Student: The target is a UrcA family protein from a Deltaproteobacteria bacterium.

Target sequence: MLRTGSRLIVIGLGLGLAVGACKRDPAAAPPCGAVGSKLLVIARNNLDGGKAQHDDTTRRAVLAQLPAMRDALVHACEDTRWSEGVRRCMVAAVDHSAFEACRAQLTDAQRQALERRGSGSR

Starting nanobody, numbered sequentially along the chain: EVQLVESGGGLVQAGGSLRLSCVASGIISSFILLAWYRQPPGNERDWVATIFSGRTKYADSVKGRFTVSRDNAKNTLYLQMNSLEPEDTATYYCWDLLSDIWGQGTLVTVSS

Here is the predicted structure of the unmutated complex.
């Protein structure tokens, strides 16, 4: 088939698009919910396994506050659209120091919005 | 990297009041859950109060007498202690949940 059909080789751009390739979704980044879950992991690790010794009353008091901490972080992340890079950085953090270092990638506006939610401001 | 420094302890007569401060410095997050603990002489460290985002919780032994608050602009946690009793004699510590850092403590002595 020495066919001159020329462009029938088609393999060019048209072939890649029309025949075998579908547009692939971008690589999924961790959602803001995963960032919030990482915060809870760090908090629980410190509560249960840190240097502090906590009795059952203390543990219950702290655990009762954790959902509000998670929600405030997740809402800040969603409302100010934290970048994929920040979200990946935070989800990969192994401790609080690494988690806080990721905040350097936020804009000033994003940091201020986070501070407002942490302070209880509307 | 967070540092916590308590102050305001001292000697006070029963029925008196004191205000403790805990100043946070270094890498500070608005999501810091801060707590007051106390360690009476010869005893274990006891939880006193926690605060996060204006939400407070107290041990039953201090409820109604102690108030915890936070000044976000100064990164300072306060413990207002009223109607002090000799049983409140202790070294008072602040603690940050996320960093697992403790302050060095401030001694409160309540004389009868």
């Amino acid at each position: 088939m020495l066919r001159t059909g020329s462009r029938l080789i088609v393999i060019g751009l048209g072939l890649g698009l029309a025949v075998g390739a579908c547009k692939r979704d971008p690589a999924a980044a961790p959602p803001c919910g995963a960032v919030g879950s990482k915060l809870l992991v760090i908090a629980r690790n410190n509560l249960d396994g840190g240097k502090a010794q906590h009795d059952d009353t203390t543990r219950r008091a702290v655990l009762a506050q954790l959902p509000a901490m998670r929600d405030a972080l997740v809402h800040a992340c969603e409302d100010t659209r934290w970048s994929e890079g920040v979200r990946r950085c935070m989800v990969a953090a192994v401790d609080h120091s690494a988690f806080e270092a990721c905040r350097a990638q936020l804009t000033d506006a994003q940091r201020q919005a986070l501070e407002r939610r942490g302070s209880g401001s509307r | 990297e967070v540092q916590l420094v308590e102050s305001g302890g001292g000697l006070v007569q029963a029925g008196g009041s004191l205000r403790l401060s805990c100043v946070a410095s270094g890498i500070i997050s608005s999501f810091i859950l801060l707590a007051w603990y106390r360690q009476p002489p010869g005893n274990e460290r006891d939880w006193v109060a926690t605060i996060f985002s204006g939400r407070t919780k107290y041990a039953d032994s201090v409820k109604g007498r102690f108030t915890v608050s936070r000044d976000n602009a100064k990164n300072t946690l306060y413990l207002q202690m009223n109607s002090l009793e000799p049983e409140d004699t202790a070294t008072y510590y602040c603690w940050d949940l996320l960093s697992d850092i403790w302050g060095q403590g401030t001694l409160v002595t309540v004389s009868s």

Tutor: Every structure and outcome here is a computed prediction, with no laboratory measurement behind it.

Student: Would the nanobody's Ile32Ser mutant be preferred over the starting design?

Tutor: Yes, it is predicted to bind far better and becomes the current lead. In CDR1, Ile32 has no stable target contact, and serine only grazes target Met69. The benefit may be indirect, since binder Phe52 now reaches target Ala72 and Gly118.

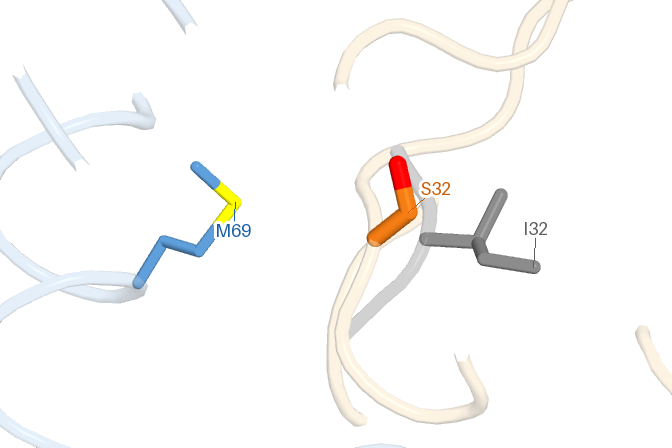
Ile32Ser beside target Met69, with the old side chain gray, the new one orange and target residues blue. Dashes in these pictures mark polar contacts in a single prediction; the description keeps to bonds found in a majority of the models.

Student: I'm tempted to drop Leu98Phe with Ser99Ala. Would I miss a better binder?

Tutor: No, predicted binding declines. In CDR3, Leu98 lies against target Leu39, Ala43, Met69 and His96. Phenylalanine trades Ala43 and Met69 for target Ile42 and Phe99, while binder Ala99 keeps serine's contact with His96. The ring may fit less well, but this pair cannot isolate that.

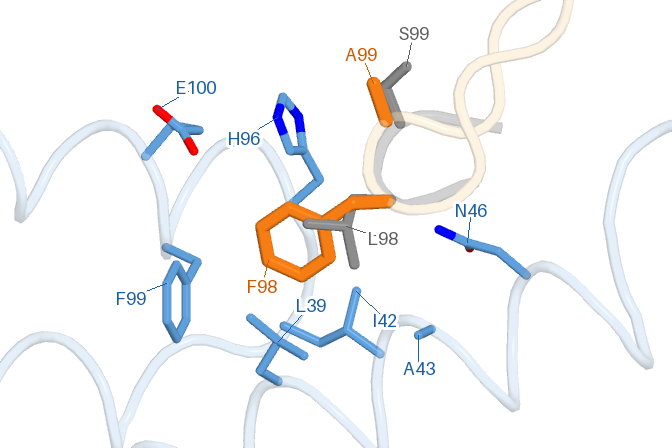
Leu98Phe and Ser99Ala with target Leu39, Ile42, Ala43, Asn46, His96 and Phe99.

Student: Is Lys57Asn with Leu98Phe stronger or weaker than the current lead?

Tutor: Much weaker, by prediction. In CDR2, Lys57 rests on target Gln65, which the shorter asparagine scarcely reaches. Binder Phe98 keeps leucine's partners, but binder Phe31 again loses target Ala72 and Gly118, suggesting a disturbance beyond the replaced sites.

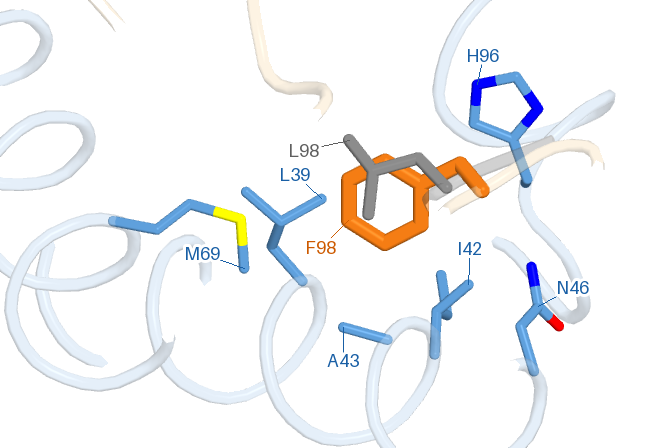
Leu98Phe with target Leu39, Ile42, Ala43, Asn46, Met69 and His96.

Student: Does Lys57Arg help or hurt?

Tutor: Neither: predicted binding is about the same, so Lys57 stays. Arginine, also long and positive, keeps target Gln65 and adds Ala61 without evident benefit.

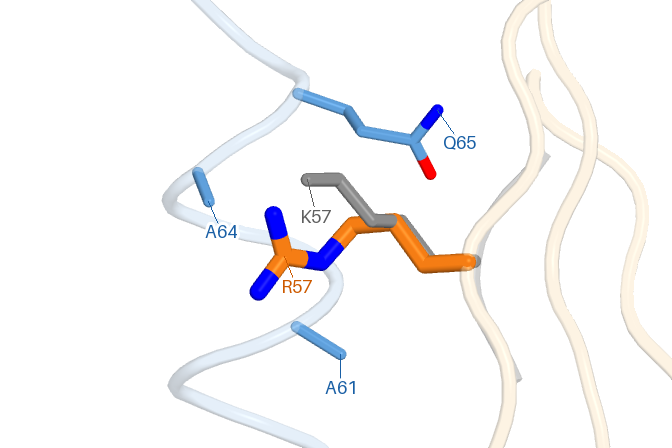
Lys57Arg with target Ala61, Ala64 and Gln65.

Student: Would Phe31Gly with Leu98Tyr be preferred over the current lead?

Tutor: No, the lead is predicted to bind far better. Phe31 in CDR1 covers a largely hydrophobic target patch including Leu39, Met69, Ala72, Leu73 and Leu114, whereas glycine merely brushes Met69. Binder Tyr98 also loses target Ala43 and Met69. Both losses could contribute.

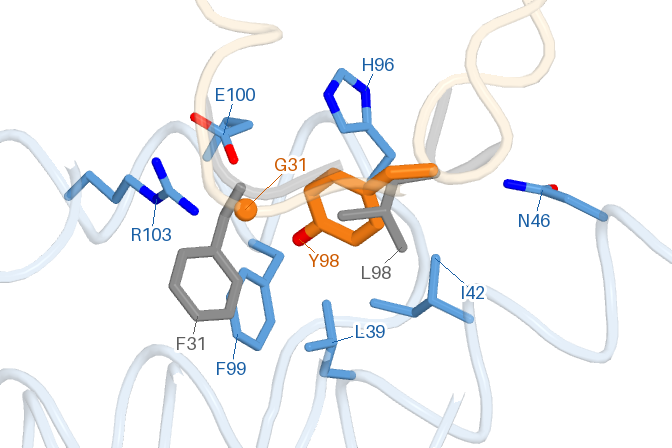
Phe31Gly and Leu98Tyr with target Leu39, Ile42, Asn46, His96 and Phe99.

Student: Would I miss a better binder by dropping Leu98Phe alone?

Tutor: No, modelled binding falls sharply. Phenylalanine retains leucine's contacts and adds a backbone hydrogen bond to target His96. However, binder Phe52 loses target Ala68 and Gly118, and binder Ser53 loses its hydrogen bond to target Arg117. I infer that the bulkier ring shifts how the nanobody sits.

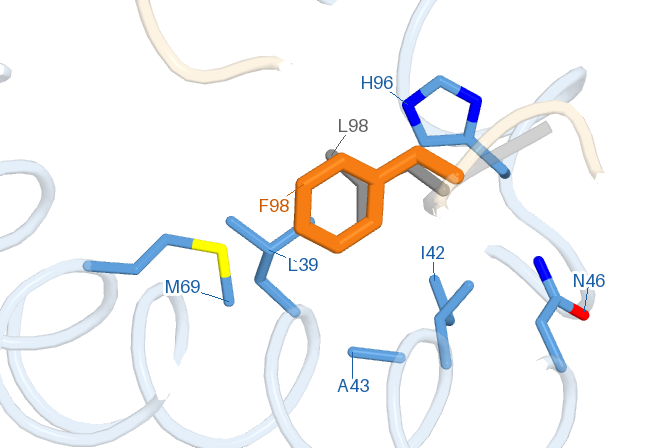
Leu98Phe with target Leu39, Ala43, Asn46, Met69 and His96.

Student: Is Ser32Lys with Thr50Val a stronger or weaker binder?

Tutor: Stronger, the predictions say, and this mutant becomes the current lead. Lys32 gives up serine's faint touch on target Met69. In CDR2, valine resembles threonine in shape but lacks its hydroxyl, so a hydrogen bond to target Gln65 becomes a packing contact. Meanwhile, binder Ser29 gains hydrogen bonds to target Arg103 and Glu115, and binder Ser30's backbone bonds to Glu115. Those may explain the gain, though neither replacement can be credited alone.

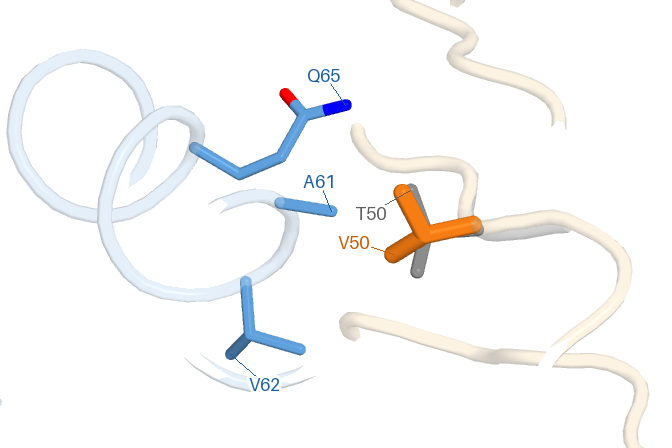
Thr50Val with target Ala61, Val62 and Gln65.

Student: Does Leu97Gly with Asp100Asn help or hurt?

Tutor: It hurts predicted binding badly. Both sites are in CDR3. Glycine keeps the backbone hydrogen bond to target Asn46 but loses leucine's hydrophobic contacts with target Ala43, Leu47 and Val62. Asparagine lacks aspartate's charge and loses its hydrogen bond to the backbone of target Lys51. Either could be costly.

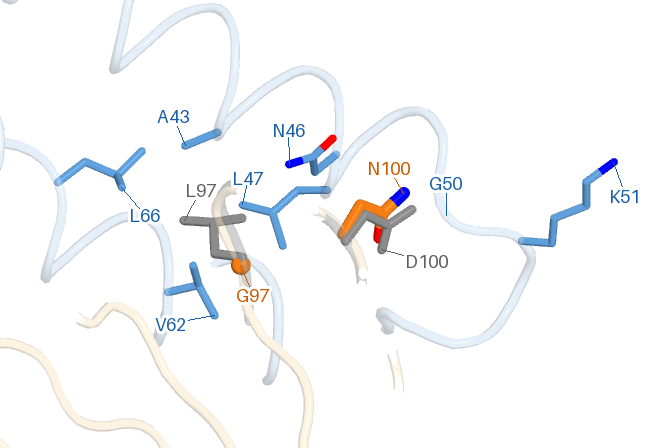
Leu97Gly and Asp100Asn with target Ala43, Asn46, Leu47, Lys51 and Val62.

Student: Would Leu97Met with Leu98Tyr be preferred over the current lead?

Tutor: No, it is expected to bind far worse, and no reliable complex emerges. The two leucines cover neighboring hydrophobic surfaces, with both backbones bonding to target Asn46. A flexible methionine and a bulky tyrosine may not reproduce that fit.

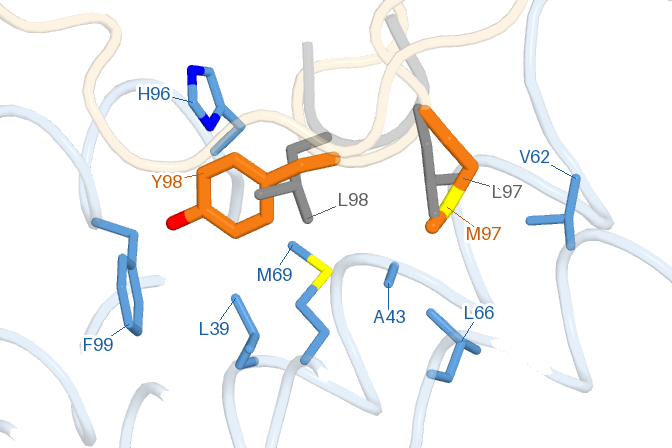
Leu97Met and Leu98Tyr with target Leu39, Ala43, Val62, Met69 and His96.

Student: I'm inclined to leave out Leu98Ile. Would that cost me a better binder?

Tutor: No, predicted binding collapses, leaving no trustworthy placement to inspect. Isoleucine matches leucine in size but branches nearer the backbone. Together with the phenylalanine result, this suggests that the site around target Leu39 and Met69 selects for shape as well as hydrophobicity.

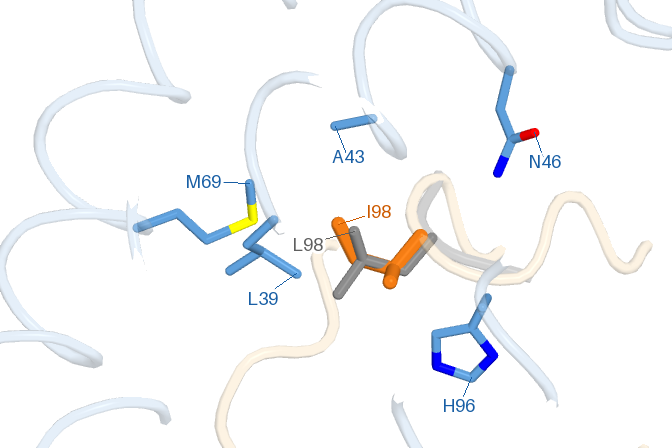
Leu98Ile with target Leu39, Ala43, Asn46, Met69 and His96.

Student: Is Phe52Lys with Asp100Asn stronger or weaker?

Tutor: Far weaker in the model, with the binding position uncertain. Phe52 in CDR2 lies on target Ala68, Met69, Ala72 and Gly118, a nonpolar surface unlikely to welcome a charge. Asp100Asn may also sacrifice the bond to target Lys51, so the cause is unresolved.

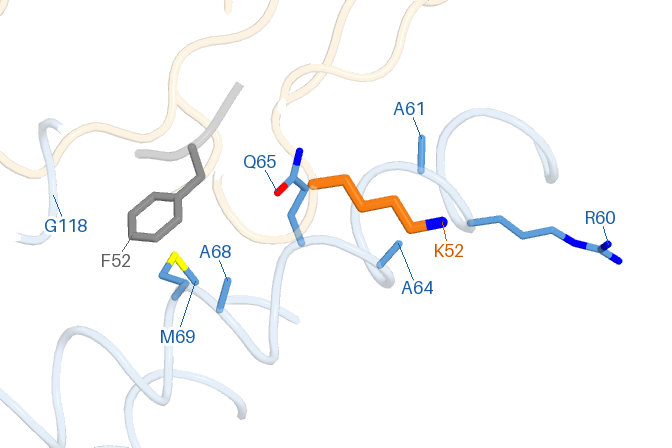
Phe52Lys, overlaid on the earlier design's pose, with target Gln65, Ala68, Met69 and Gly118.

Student: Does Ser30His with Ser99Leu help or hurt?

Tutor: It is predicted to hurt greatly, and gives no dependable arrangement. Ser30 in CDR1 hydrogen-bonds to target Glu115, while Ser99 in CDR3 sits against target His96. Larger side chains might crowd either spot, but there are no contacts to confirm it.

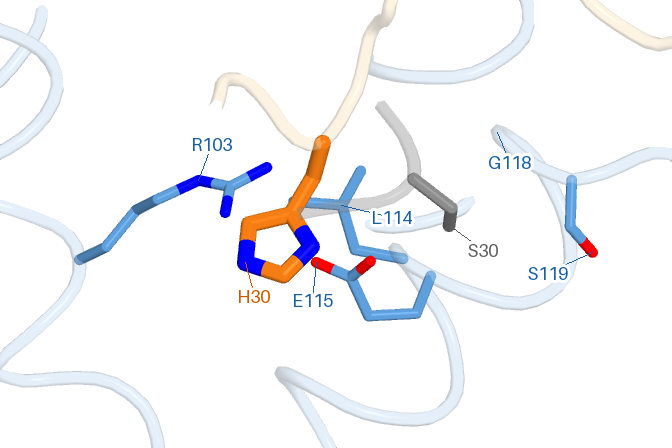
Ser30His, overlaid on the earlier design's pose, with target Arg103, Leu114, Glu115 and Ser119.

Student: Would Phe52Ser be preferred over the current lead?

Tutor: No, its computed binding is much poorer. Serine touches only target Gln65, abandoning the ring's whole patch, and binder Ser29 loses its hydrogen bonds too. This single replacement suggests that the ring both covers nonpolar surface and helps position CDR1.

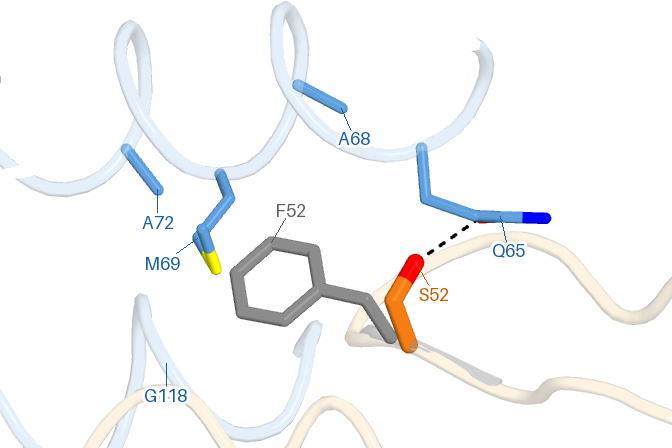
Phe52Ser with target Gln65, Ala68, Met69, Ala72 and Gly118.

Student: If I drop Phe31Met with Phe52Leu, do I miss a better binder?

Tutor: No, predicted binding drops steeply. Methionine keeps target Ala72, Leu73 and Leu114 but loses Leu39, Met69 and Gly118. Leucine holds only Met69 of its predecessor's partners, adding target Gln65. Hydrophobicity alone apparently cannot stand in for this pair of broad rings.

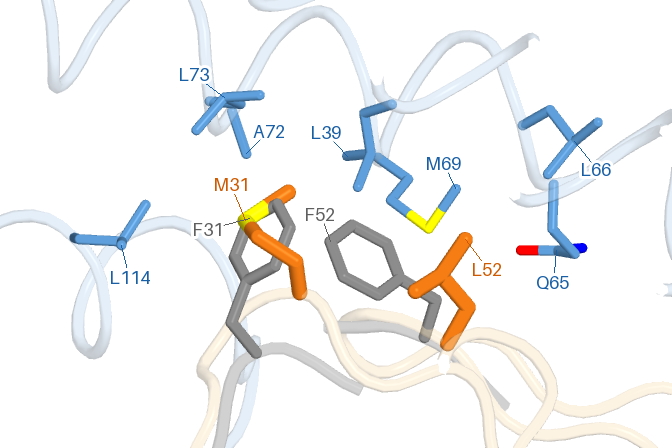
Phe31Met and Phe52Leu with target Leu39, Gln65, Met69, Ala72, Leu73 and Leu114.

Student: Is Phe31Ile with Asp100Trp stronger or weaker?

Tutor: It is modelled as far weaker, without a credible complex. Isoleucine may underfill the ring's site by target Met69 and Leu114, and tryptophan puts bulk where aspartate bonds to target Lys51. Their effects cannot be separated.

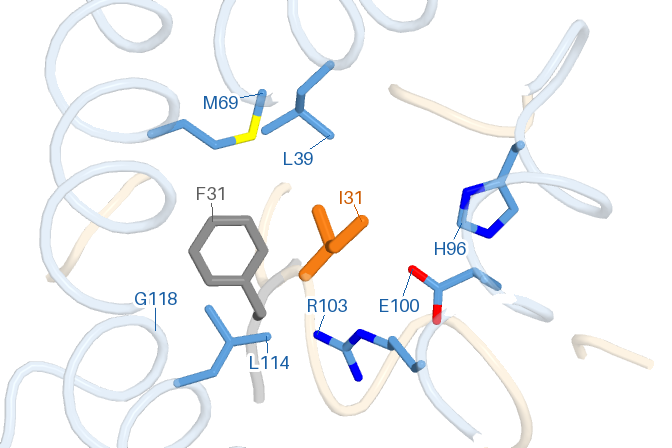
Phe31Ile, overlaid on the earlier design's pose, with target Leu39, Met69, Leu114 and Gly118.

Student: Does Ser29Ile help or hurt?

Tutor: It plainly hurts predicted binding. This CDR1 serine hydrogen-bonds to target Arg103 and Glu115, while isoleucine has no hydroxyl and makes no lasting contact. Binder Ser30 also loses its bonds to Glu115, and new contacts elsewhere apparently fail to compensate.

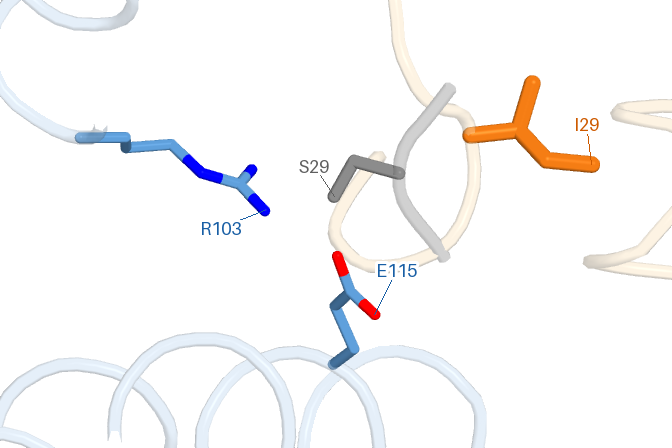
Ser29Ile with target Arg103 and Glu115.

Student: Which design is best overall?

Tutor: The Ser32Lys and Thr50Val mutant, which differs from the start by Ile32Lys and Thr50Val. It is predicted to bind far better than the start, with a confidently modelled interface.

Its sequence: EVQLVESGGGLVQAGGSLRLSCVASGIISSFKLLAWYRQPPGNERDWVAVIFSGRTKYADSVKGRFTVSRDNAKNTLYLQMNSLEPEDTATYYCWDLLSDIWGQGTLVTVSS

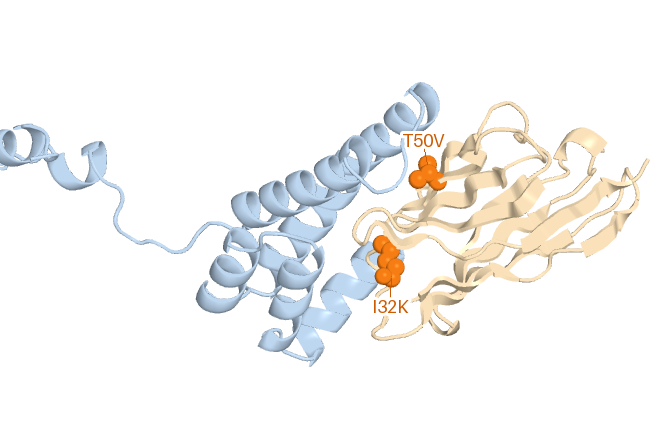
The final complex, with the target pale blue, the binder pale orange and side chains that differ from the start as orange spheres.

Student: What does this target want from a binder?

Tutor: The predictions favor hydrophobic side chains of particular shapes around target Met69: binder Phe31, Phe52 and Leu98, with Leu97 alongside. The evidence is direct for 52 and 98, while 31 and 97 change only in pairs.

At the edges, they favor small hydrogen-bonding side chains: binder Ser29 and probably Ser30 facing target Arg103 and Glu115, and probably Asp100 facing the backbone of target Lys51. Binder Tyr37, Trp47, Trp95 and Trp102 also meet the target but remain untested.

On the binder, lysine at 32 is favored together with valine at 50, and 57 accepts lysine or arginine. Avoid isoleucine at 29, 32 or 98, an aromatic ring at 98, and shrinking the rings at 31 and 52.